# Shaping a minibinder against GatB

The binder covers a mostly helical face of GatB from Chloroflexota, where a methionine, a tyrosine, a leucine and small alanines lie among charged and polar side chains. The target sequence may represent just one domain of the protein.

Target: MPNLKEKLGEEVKLSLRQGEKLKCNVLRMLVSAISYAEIAKQKTFTDEEIIGVIAKEIKQRRESIEAYKQAKRPELVEKEQQEMEILQSYMPEQMDEAELTLIIKKVISETGASTPQDKGKVMGKLMPLVKGKADGQMVNAVVTALLNN

Starting binder, 70 residues: RKRRLRALDEIARRLRRLAERRGNSEVVAAADVVASMAKSARGSDSGASGEKLRHLVYMAQRAQFALDLQ

Structure prediction before any mutation:
Amino acid sequence: MPNLKEKLGEEVKLSLRQGEKLKCNVLRMLVSAISYAEIAKQKTFTDEEIIGVIAKEIKQRRESIEAYKQAKRPELVEKEQQEMEILQSYMPEQMDEAELTLIIKKVISETGASTPQDKGKVMGKLMPLVKGKADGQMVNAVVTALLNN
Amino acid sequence: RKRRLRALDEIARRLRRLAERRGNSEVVAAADVVASMAKSARGSDSGASGEKLRHLVYMAQRAQFALDLQ
Repeated sequence: MPNLKEKLGEEVKLSLRQGEKLKCNVLRMLVSAISYAEIAKQKTFTDEEIIGVIAKEIKQRRESIEAYKQAKRPELVEKEQQEMEILQSYMPEQMDEAELTLIIKKVISETGASTPQDKGKVMGKLMPLVKGKADGQMVNAVVTALLNN
Repeated sequence: RKRRLRALDEIARRLRRLAERRGNSEVVAAADVVASMAKSARGSDSGASGEKLRHLVYMAQRAQFALDLQ
């Protein structure tokens, strides 16, 4: 089985052959970002670490979208949104808030958590269930809200 | 941080000139936004947060990368 880095390399070649310029350029930027991070840390990244790089690239594009909205540059907003969607297609399937809430409620019940002081206990059991599948800020916000009532 | 914001403004303006010469209007627009944001951040009392500065650097690096692909 090719790992994620090999898959991304093949996707660059495929997008080039198919004339998908935007996708090709986004994937070239991503492969470059992965390689740069590997050199900086002097190691070859696992698929999980590569997913972390993709998530960082997505976050940066969300922040750029907000900057371009404030600058009243809708053409730049649209381009960033298209790039973000391409990157999102390589992420594991993400939970929406409704799915996340159901899982968090189950973990809270299973751990007997009832107060904000129990948050560490909840997060400890929750992490393996949502790792790579949910935004960490959303996880934290939902846990906090449910423990505060 | 003001020193780094001033340097970033200069980098953004240089990128703008290169992009303009190459006819890359998207990079011109992106560089303008970076320069404007860097200048605005220099004028505020507290300056930019570390997160905002890192994001401005990222935007400049993306503009440079897009220009290099051309």

The binder's second helix lies against target Ala67, Tyr68, Ala71, Leu76 and Lys79. Its third helix runs from the region of target Gln60 and Glu63 across to Asn25, Arg28 and Met29.

Every structure here is computed, and every verdict on binding comes from a prediction rather than a measurement. Each step makes two swaps in the incumbent, the best binder so far, and is judged against it.

## Step 1: Val33 to Ile, His55 to Gln

What Val33 to Ile and His55 to Gln produce is weaker predicted binding. On the third helix, His55 hydrogen-bonds to target Gln60, Glu63 and Ser64, whereas Gln55 engages only Glu63. On the second, Ile33 keeps target Tyr68 and Ala71 and adds Arg73, but binder Ala29 loses target Leu76. Either loss could be responsible, and neither swap is kept.

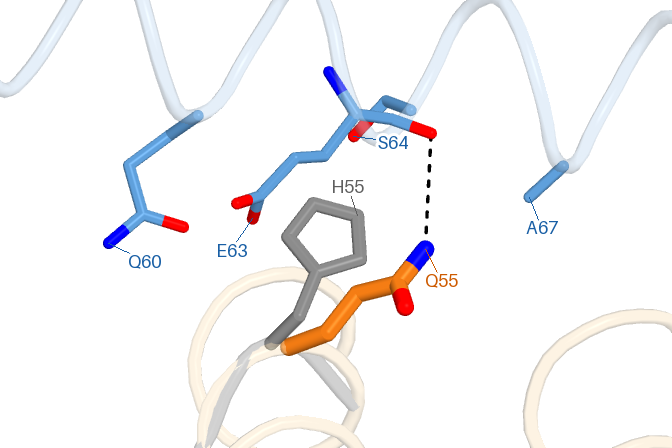
Binder His55 to Gln beside target Gln60, Glu63, Ser64 and Ala67, with the old side chain gray, the new one orange and target residues blue. Here and below, any dashes link polar atoms that lie close in one sampled model; some don't hold up in repeat predictions, and the text doesn't count them.

## Step 2: Tyr58 to Asn, Ala66 to Tyr

If the binder undergoes Tyr58 to Asn and Ala66 to Tyr, its complex is predicted to form more readily. Ala66 has no lasting contact, but Tyr66 reaches from the third helix to target Asn25, Met29, Lys79 and Glu83, hydrogen-bonding to the last. Asn58 trades the old tyrosine's hydrogen bonds with target Glu57 and Arg61 for one with Gln60. A polar-tipped ring filling unused space is an appealing explanation, though the swaps are not separated. Both enter the incumbent.

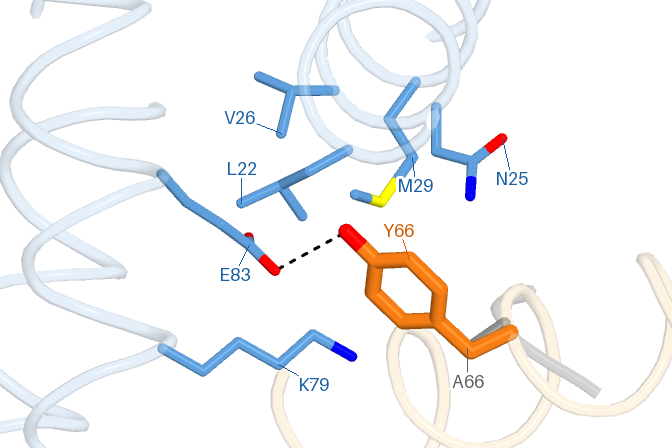
Binder Ala66 to Tyr, with target Asn25, Met29, Lys79 and Glu83.

## Step 3: Val33 to Trp, His55 to Asn

In silico, affinity with Val33 to Trp and His55 to Asn falls far below the incumbent's. The binder can no longer be placed reliably, so there are no new contacts to read. Val33 sits against target Tyr68 and Ala71, where tryptophan may be too bulky, and Asn55 may not reproduce histidine's bonds to target Ser64. Both swaps are dropped.

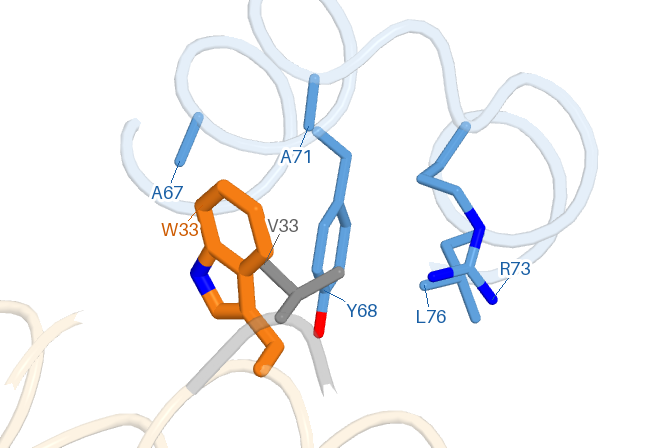
Binder Val33 to Trp, with target Tyr68, Ala71, Arg73 and Leu76.

## Step 4: Asp32 to Met, Phe65 to Met

The model suggests that Asp32 to Met and Phe65 to Met leave affinity about where it was. Binder Asp32 only grazes target Arg73, and Met32 finds no regular partner. Near the end of the third helix, Met65 retains phenylalanine's contact with target Met29 but gives up Arg28. A flexible hydrophobic chain seems an adequate substitute for the ring. The incumbent stands.

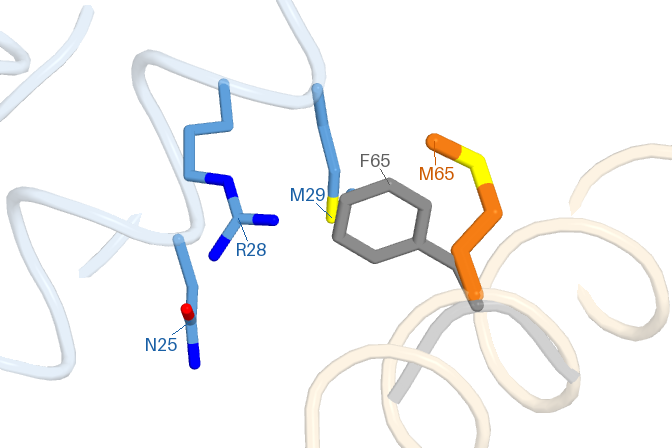
Binder Phe65 to Met, with target Asn25, Arg28 and Met29.

## Step 5: Glu26 to Lys, Asp32 to Phe

When Glu26 to Lys and Asp32 to Phe are introduced, the modelled complex is much weaker. On the second helix, Glu26 forms a salt bridge with target Lys79. Lys26 brings a like charge and merely brushes that area, while Phe32 gains no stable contact. Binder Ala29 and Val33 also lose target Leu76 and Ala71, respectively. Repulsion may be unsettling the helix, though Phe32 could contribute. Neither swap stays.

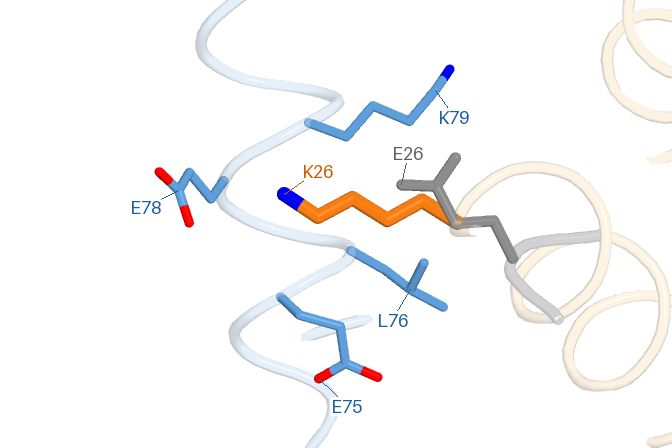
Binder Glu26 to Lys, with target Glu75, Leu76, Glu78 and Lys79.

## Step 6: Glu26 to Asn, Met59 to Leu

Glu26 to Asn with Met59 to Leu produces much weaker predicted binding. Asn26 still touches target Lys79, without the salt bridge. On the third helix, Met59 extends to target Ala67 and Tyr68, but the branched Leu59 meets only Ser64. Losing that hydrophobic reach is a plausible cost, although it cannot be separated from the change at 26. The pair is discarded.

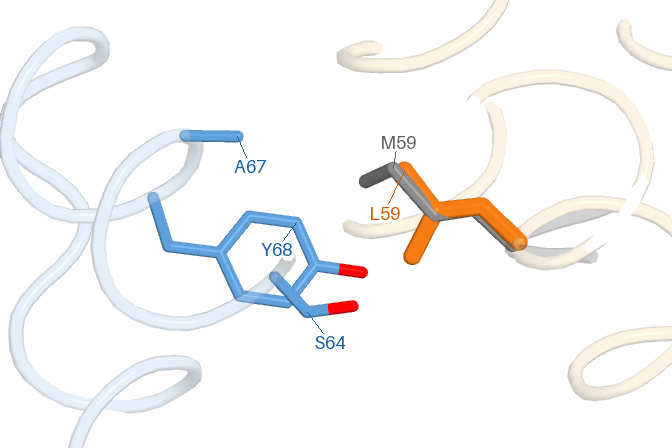
Binder Met59 to Leu, with target Ser64, Ala67 and Tyr68.

## Step 7: Ala30 to Leu, Arg62 to His

With Ala30 to Leu and Arg62 to His, the complex is expected to form far less readily, and no dependable arrangement emerges. Binder Arg62 normally salt-bridges target Glu80 and Glu83, hydrogen-bonds to Ser64 and lies against Met29 and Arg61. Histidine, shorter and mostly neutral, is unlikely to do all that. Leu30 may also crowd target Tyr68 and Leu76, which the alanine just skims. The incumbent is unchanged.

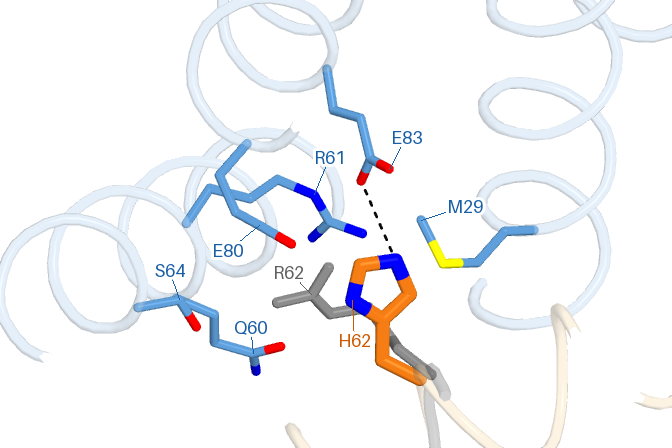
Binder Arg62 to His, with target Met29, Arg61, Ser64, Glu80 and Glu83.

## Step 8: Phe65 to Trp, Leu69 to Asp

In silico, the variant with Phe65 to Trp and Leu69 to Asp is on par with the incumbent in affinity. Trp65 keeps target Arg28 and Met29, adds Ser32 and hydrogen-bonds to Asn25. Asp69 replaces leucine's packing against target Asn25 with a hydrogen bond and salt-bridges Arg28. The new bonds bring no net gain, perhaps because polar groups must shed water to form them. Neither swap is adopted.

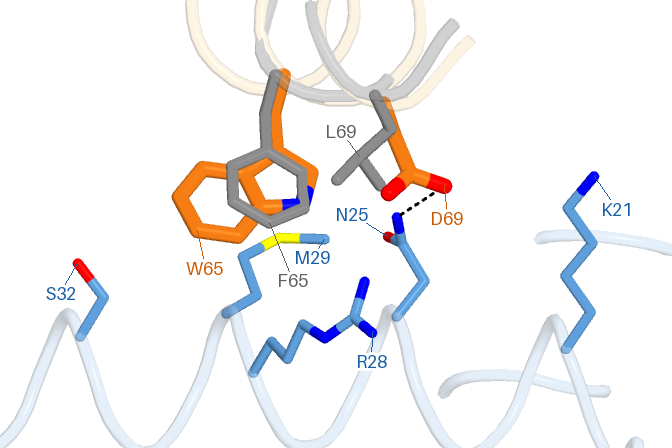
Binder Phe65 to Trp and Leu69 to Asp, with target Asn25, Arg28, Met29 and Ser32.

## Step 9: Asp32 to Trp, Phe65 to Asn

The model suggests that Asp32 to Trp and Phe65 to Asn leave affinity far lower than before. Trp32 has no consistent partner. Asn65 touches target Met29 but not Arg28, and binder Tyr66 loses target Asn25 and Lys79. Met65 also contacts only Met29 without such a drop, so a small polar group may suit this spot poorly. The bulky ring at 32 is another suspect, and both are set aside.

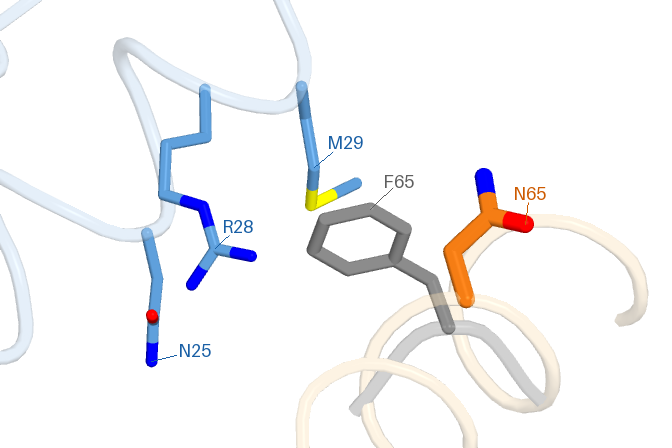
Binder Phe65 to Asn, with target Asn25, Arg28 and Met29.

## Step 10: Ala29 to His, Val33 to Trp

When Ala29 to His and Val33 to Trp are introduced, the predicted complex is far weaker, and its geometry becomes uncertain. These second-helix positions sit a turn apart, Ala29 against target Leu76 and Val33 against Tyr68 and Ala71. Both variants containing Trp33 lack a reliable placement, which points toward crowding, though neither tests it alone. The smaller residues remain.

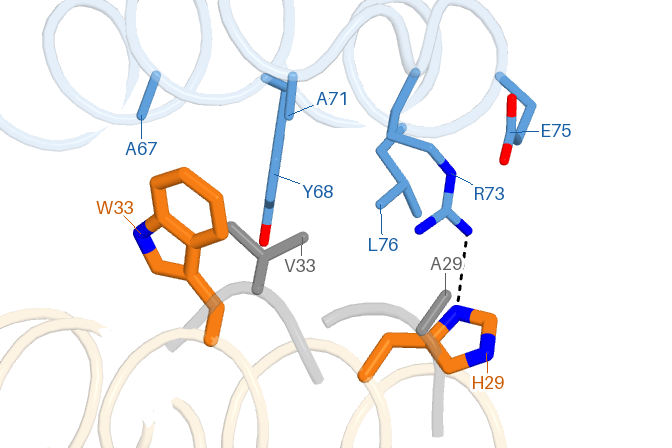
Binder Val33 to Trp and Ala29 to His, with target Tyr68, Ala71, Arg73 and Leu76.

## Step 11: Glu26 to Asn, Asp32 to Tyr

What Glu26 to Asn and Asp32 to Tyr yield is a large drop in predicted binding. Asn26 touches target Glu75 instead of Lys79, and Tyr32 has no settled contact. The second helix seems to slip: target Leu76 now meets binder Ala30 and Val33 rather than Ala29. Asn26 and aromatics at 32 both recur in large losses, so the cause stays ambiguous. Neither swap is retained.

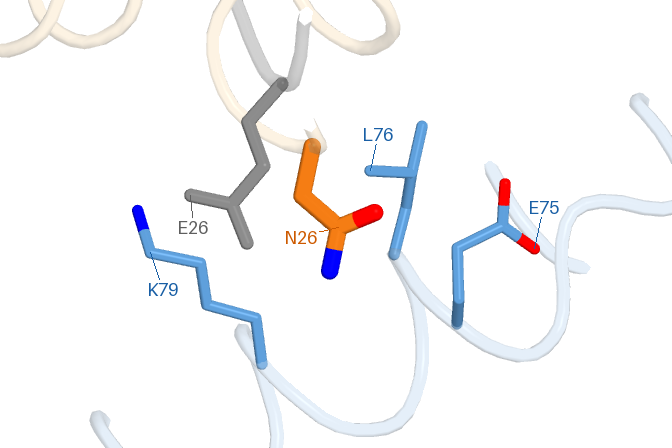
Binder Glu26 to Asn, with target Glu75, Leu76 and Lys79.

## Step 12: Glu26 to Asp, Tyr66 to Phe

If the binder takes Glu26 to Asp and Tyr66 to Phe, the complex is predicted to form less readily. Asp26 keeps the charge but appears too short to bridge to target Lys79. Phe66 still lies against target Asn25, Met29 and Glu83, but it loses Lys79 and has no hydroxyl to bond with Glu83. Two conservative swaps thus each remove a polar link, and the incumbent holds.

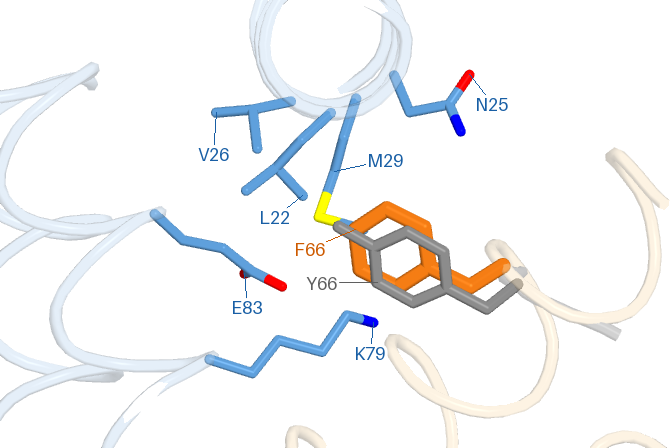
Binder Tyr66 to Phe, with target Asn25, Met29, Lys79 and Glu83.

## Step 13: Arg16 to Lys, His55 to Ile

In silico, Arg16 to Lys with His55 to Ile improves affinity over the incumbent. Position 16, on the first helix, stays clear of the target with either residue. Ile55 rests against target Glu63 and gives up histidine's hydrogen bonds to Ser64. Binder Met59 now meets target Ser64, Phe65 gains Ser32 and Glu26 sits closer against Lys79, although Tyr66 loses Lys79. Isoleucine may let the helix seat better, but an indirect effect of Lys16 is possible. Both swaps are carried forward.

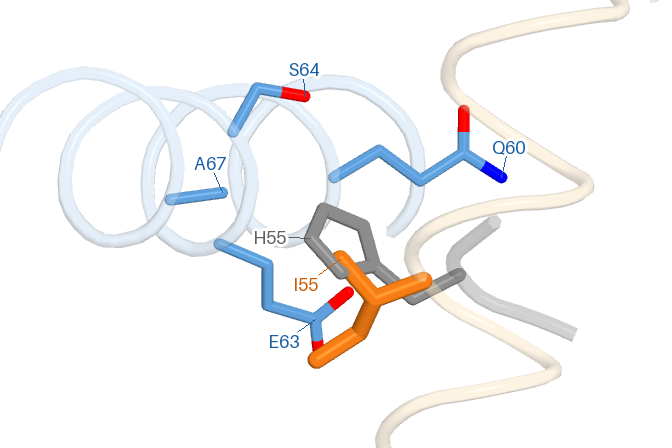
Binder His55 to Ile, with target Gln60, Glu63, Ser64 and Ala67.

## Step 14: Ile55 to His, Tyr66 to Thr

The model suggests that Ile55 to His and Tyr66 to Thr leave affinity lower than before. His55 hydrogen-bonds to the backbone of target Glu63, while binder Met59 loses target Ser64. Thr66 only skims target Met29 and Lys79, surrendering tyrosine's packing and its bond to Glu83. The result fits a preference for both Ile55 and Tyr66 without dividing the cost between them. The incumbent keeps both.

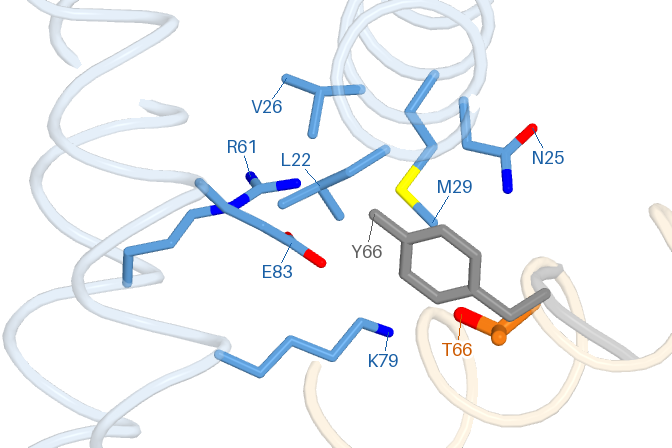
Binder Tyr66 to Thr, with target Asn25, Met29, Lys79 and Glu83.

## Step 15: Met37 to Leu, Ala63 to Gln

When Met37 to Leu and Ala63 to Gln are introduced, the modelled complex is about as tight. On the second helix, Leu37 loosens methionine's contact with target Ala67. On the third, Gln63 lightly touches target Tyr68 and Glu80, where alanine has no regular contact. Binder Tyr66 gains a hydrogen bond to target Arg61 and Leu69 reaches Arg28, with no overall benefit. The swaps are not taken up.

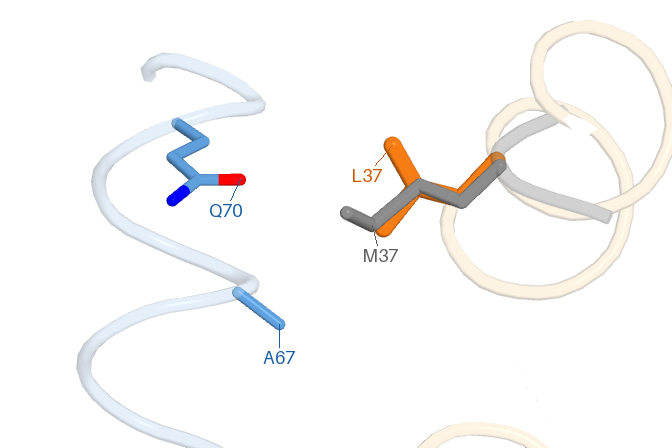
Binder Met37 to Leu, with target Ala67 and Gln70.

## Step 16: Arg4 to Gln, Ala63 to Gln

Arg4 to Gln with Ala63 to Gln produces essentially unaltered predicted binding. Position 4, on the first helix, does not engage the target before or after. Binder Gln63 again grazes target Tyr68 and Glu80, and the bond from binder Tyr66 to target Arg61 reappears. The repeat suggests that Gln63 is tolerated but adds little, so it is probably not masking a cost of Leu37 in the previous step. The incumbent stays.

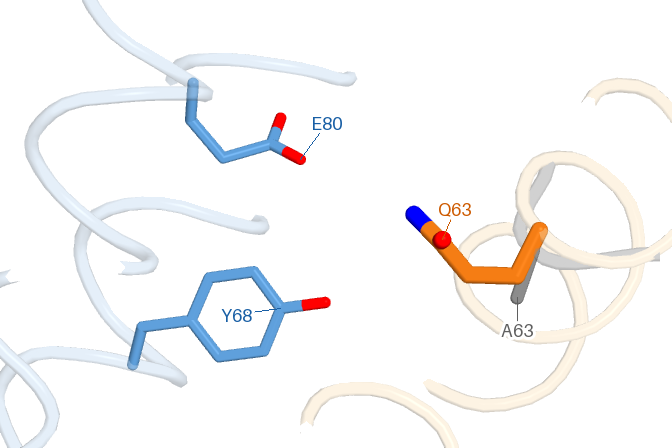
Binder Ala63 to Gln, with target Tyr68 and Glu80.

## Step 17: Glu26 to Gln, Arg42 to Ala

With Glu26 to Gln and Arg42 to Ala, the complex is expected to form about as readily. Binder position 42, on the second helix, holds no contact either way. Gln26 loses the salt bridge but still lies against target Lys79. Since the variants with shorter Asp26 or Asn26 fare worse, reach may matter more here than negative charge, although their partner swaps cloud the comparison. Neither swap is kept.

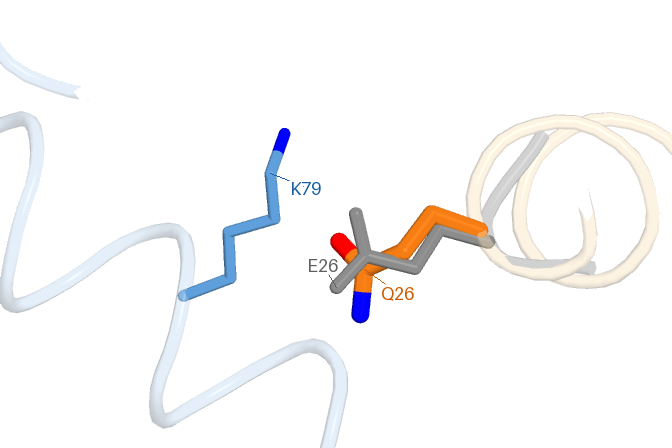
Binder Glu26 to Gln, with target Lys79.

## What this target wants from a binder

The best design is the incumbent from step 13, carrying Arg16 to Lys, His55 to Ile, Tyr58 to Asn and Ala66 to Tyr. It is predicted to bind far better than the start, with a confidently modelled interface.

Final binder: RKRRLRALDEIARRLKRLAERRGNSEVVAAADVVASMAKSARGSDSGASGEKLRILVNMAQRAQFYLDLQ

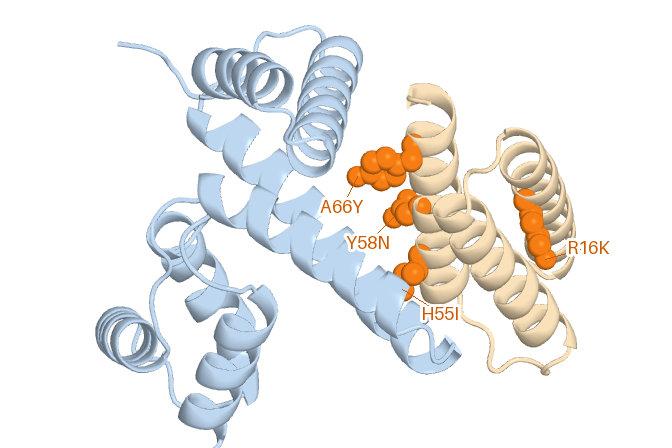
The whole final complex, with the target pale blue, the binder pale orange and side chains that differ from the start as orange spheres.

Because the swaps come in pairs, preferences at single positions are inferences. On the binder's third helix, the predictions favor Tyr66 against target Asn25 and Met29, with its hydroxyl bonded to Glu83, and a long, positive Arg62 bridging target Glu80 and Glu83. They favor Ile55 against target Glu63, Asn58 beside Gln60, and unbranched Met59 reaching Ser64, Ala67 and Tyr68. Binder position 65 appears to need a sizeable hydrophobic side chain over target Met29, with Phe, Met and Trp all serving.

On the second helix, the predictions favor compact Ala29, Ala30 and Val33 facing target Tyr68, Ala71 and Leu76, and Glu or Gln at 26 to reach target Lys79. Binder positions 37, 63 and 69 tolerate the alternatives tried.

The predictions argue against bulk at binder positions 29, 30 and 33, aromatics at 32, short or positive side chains at 26, and asparagine at 65. They also discourage shortening Met59, Arg62 or Tyr66. Extra hydrogen bonds alone do not reliably improve predicted binding, and a good fit of the two helices seems to matter more.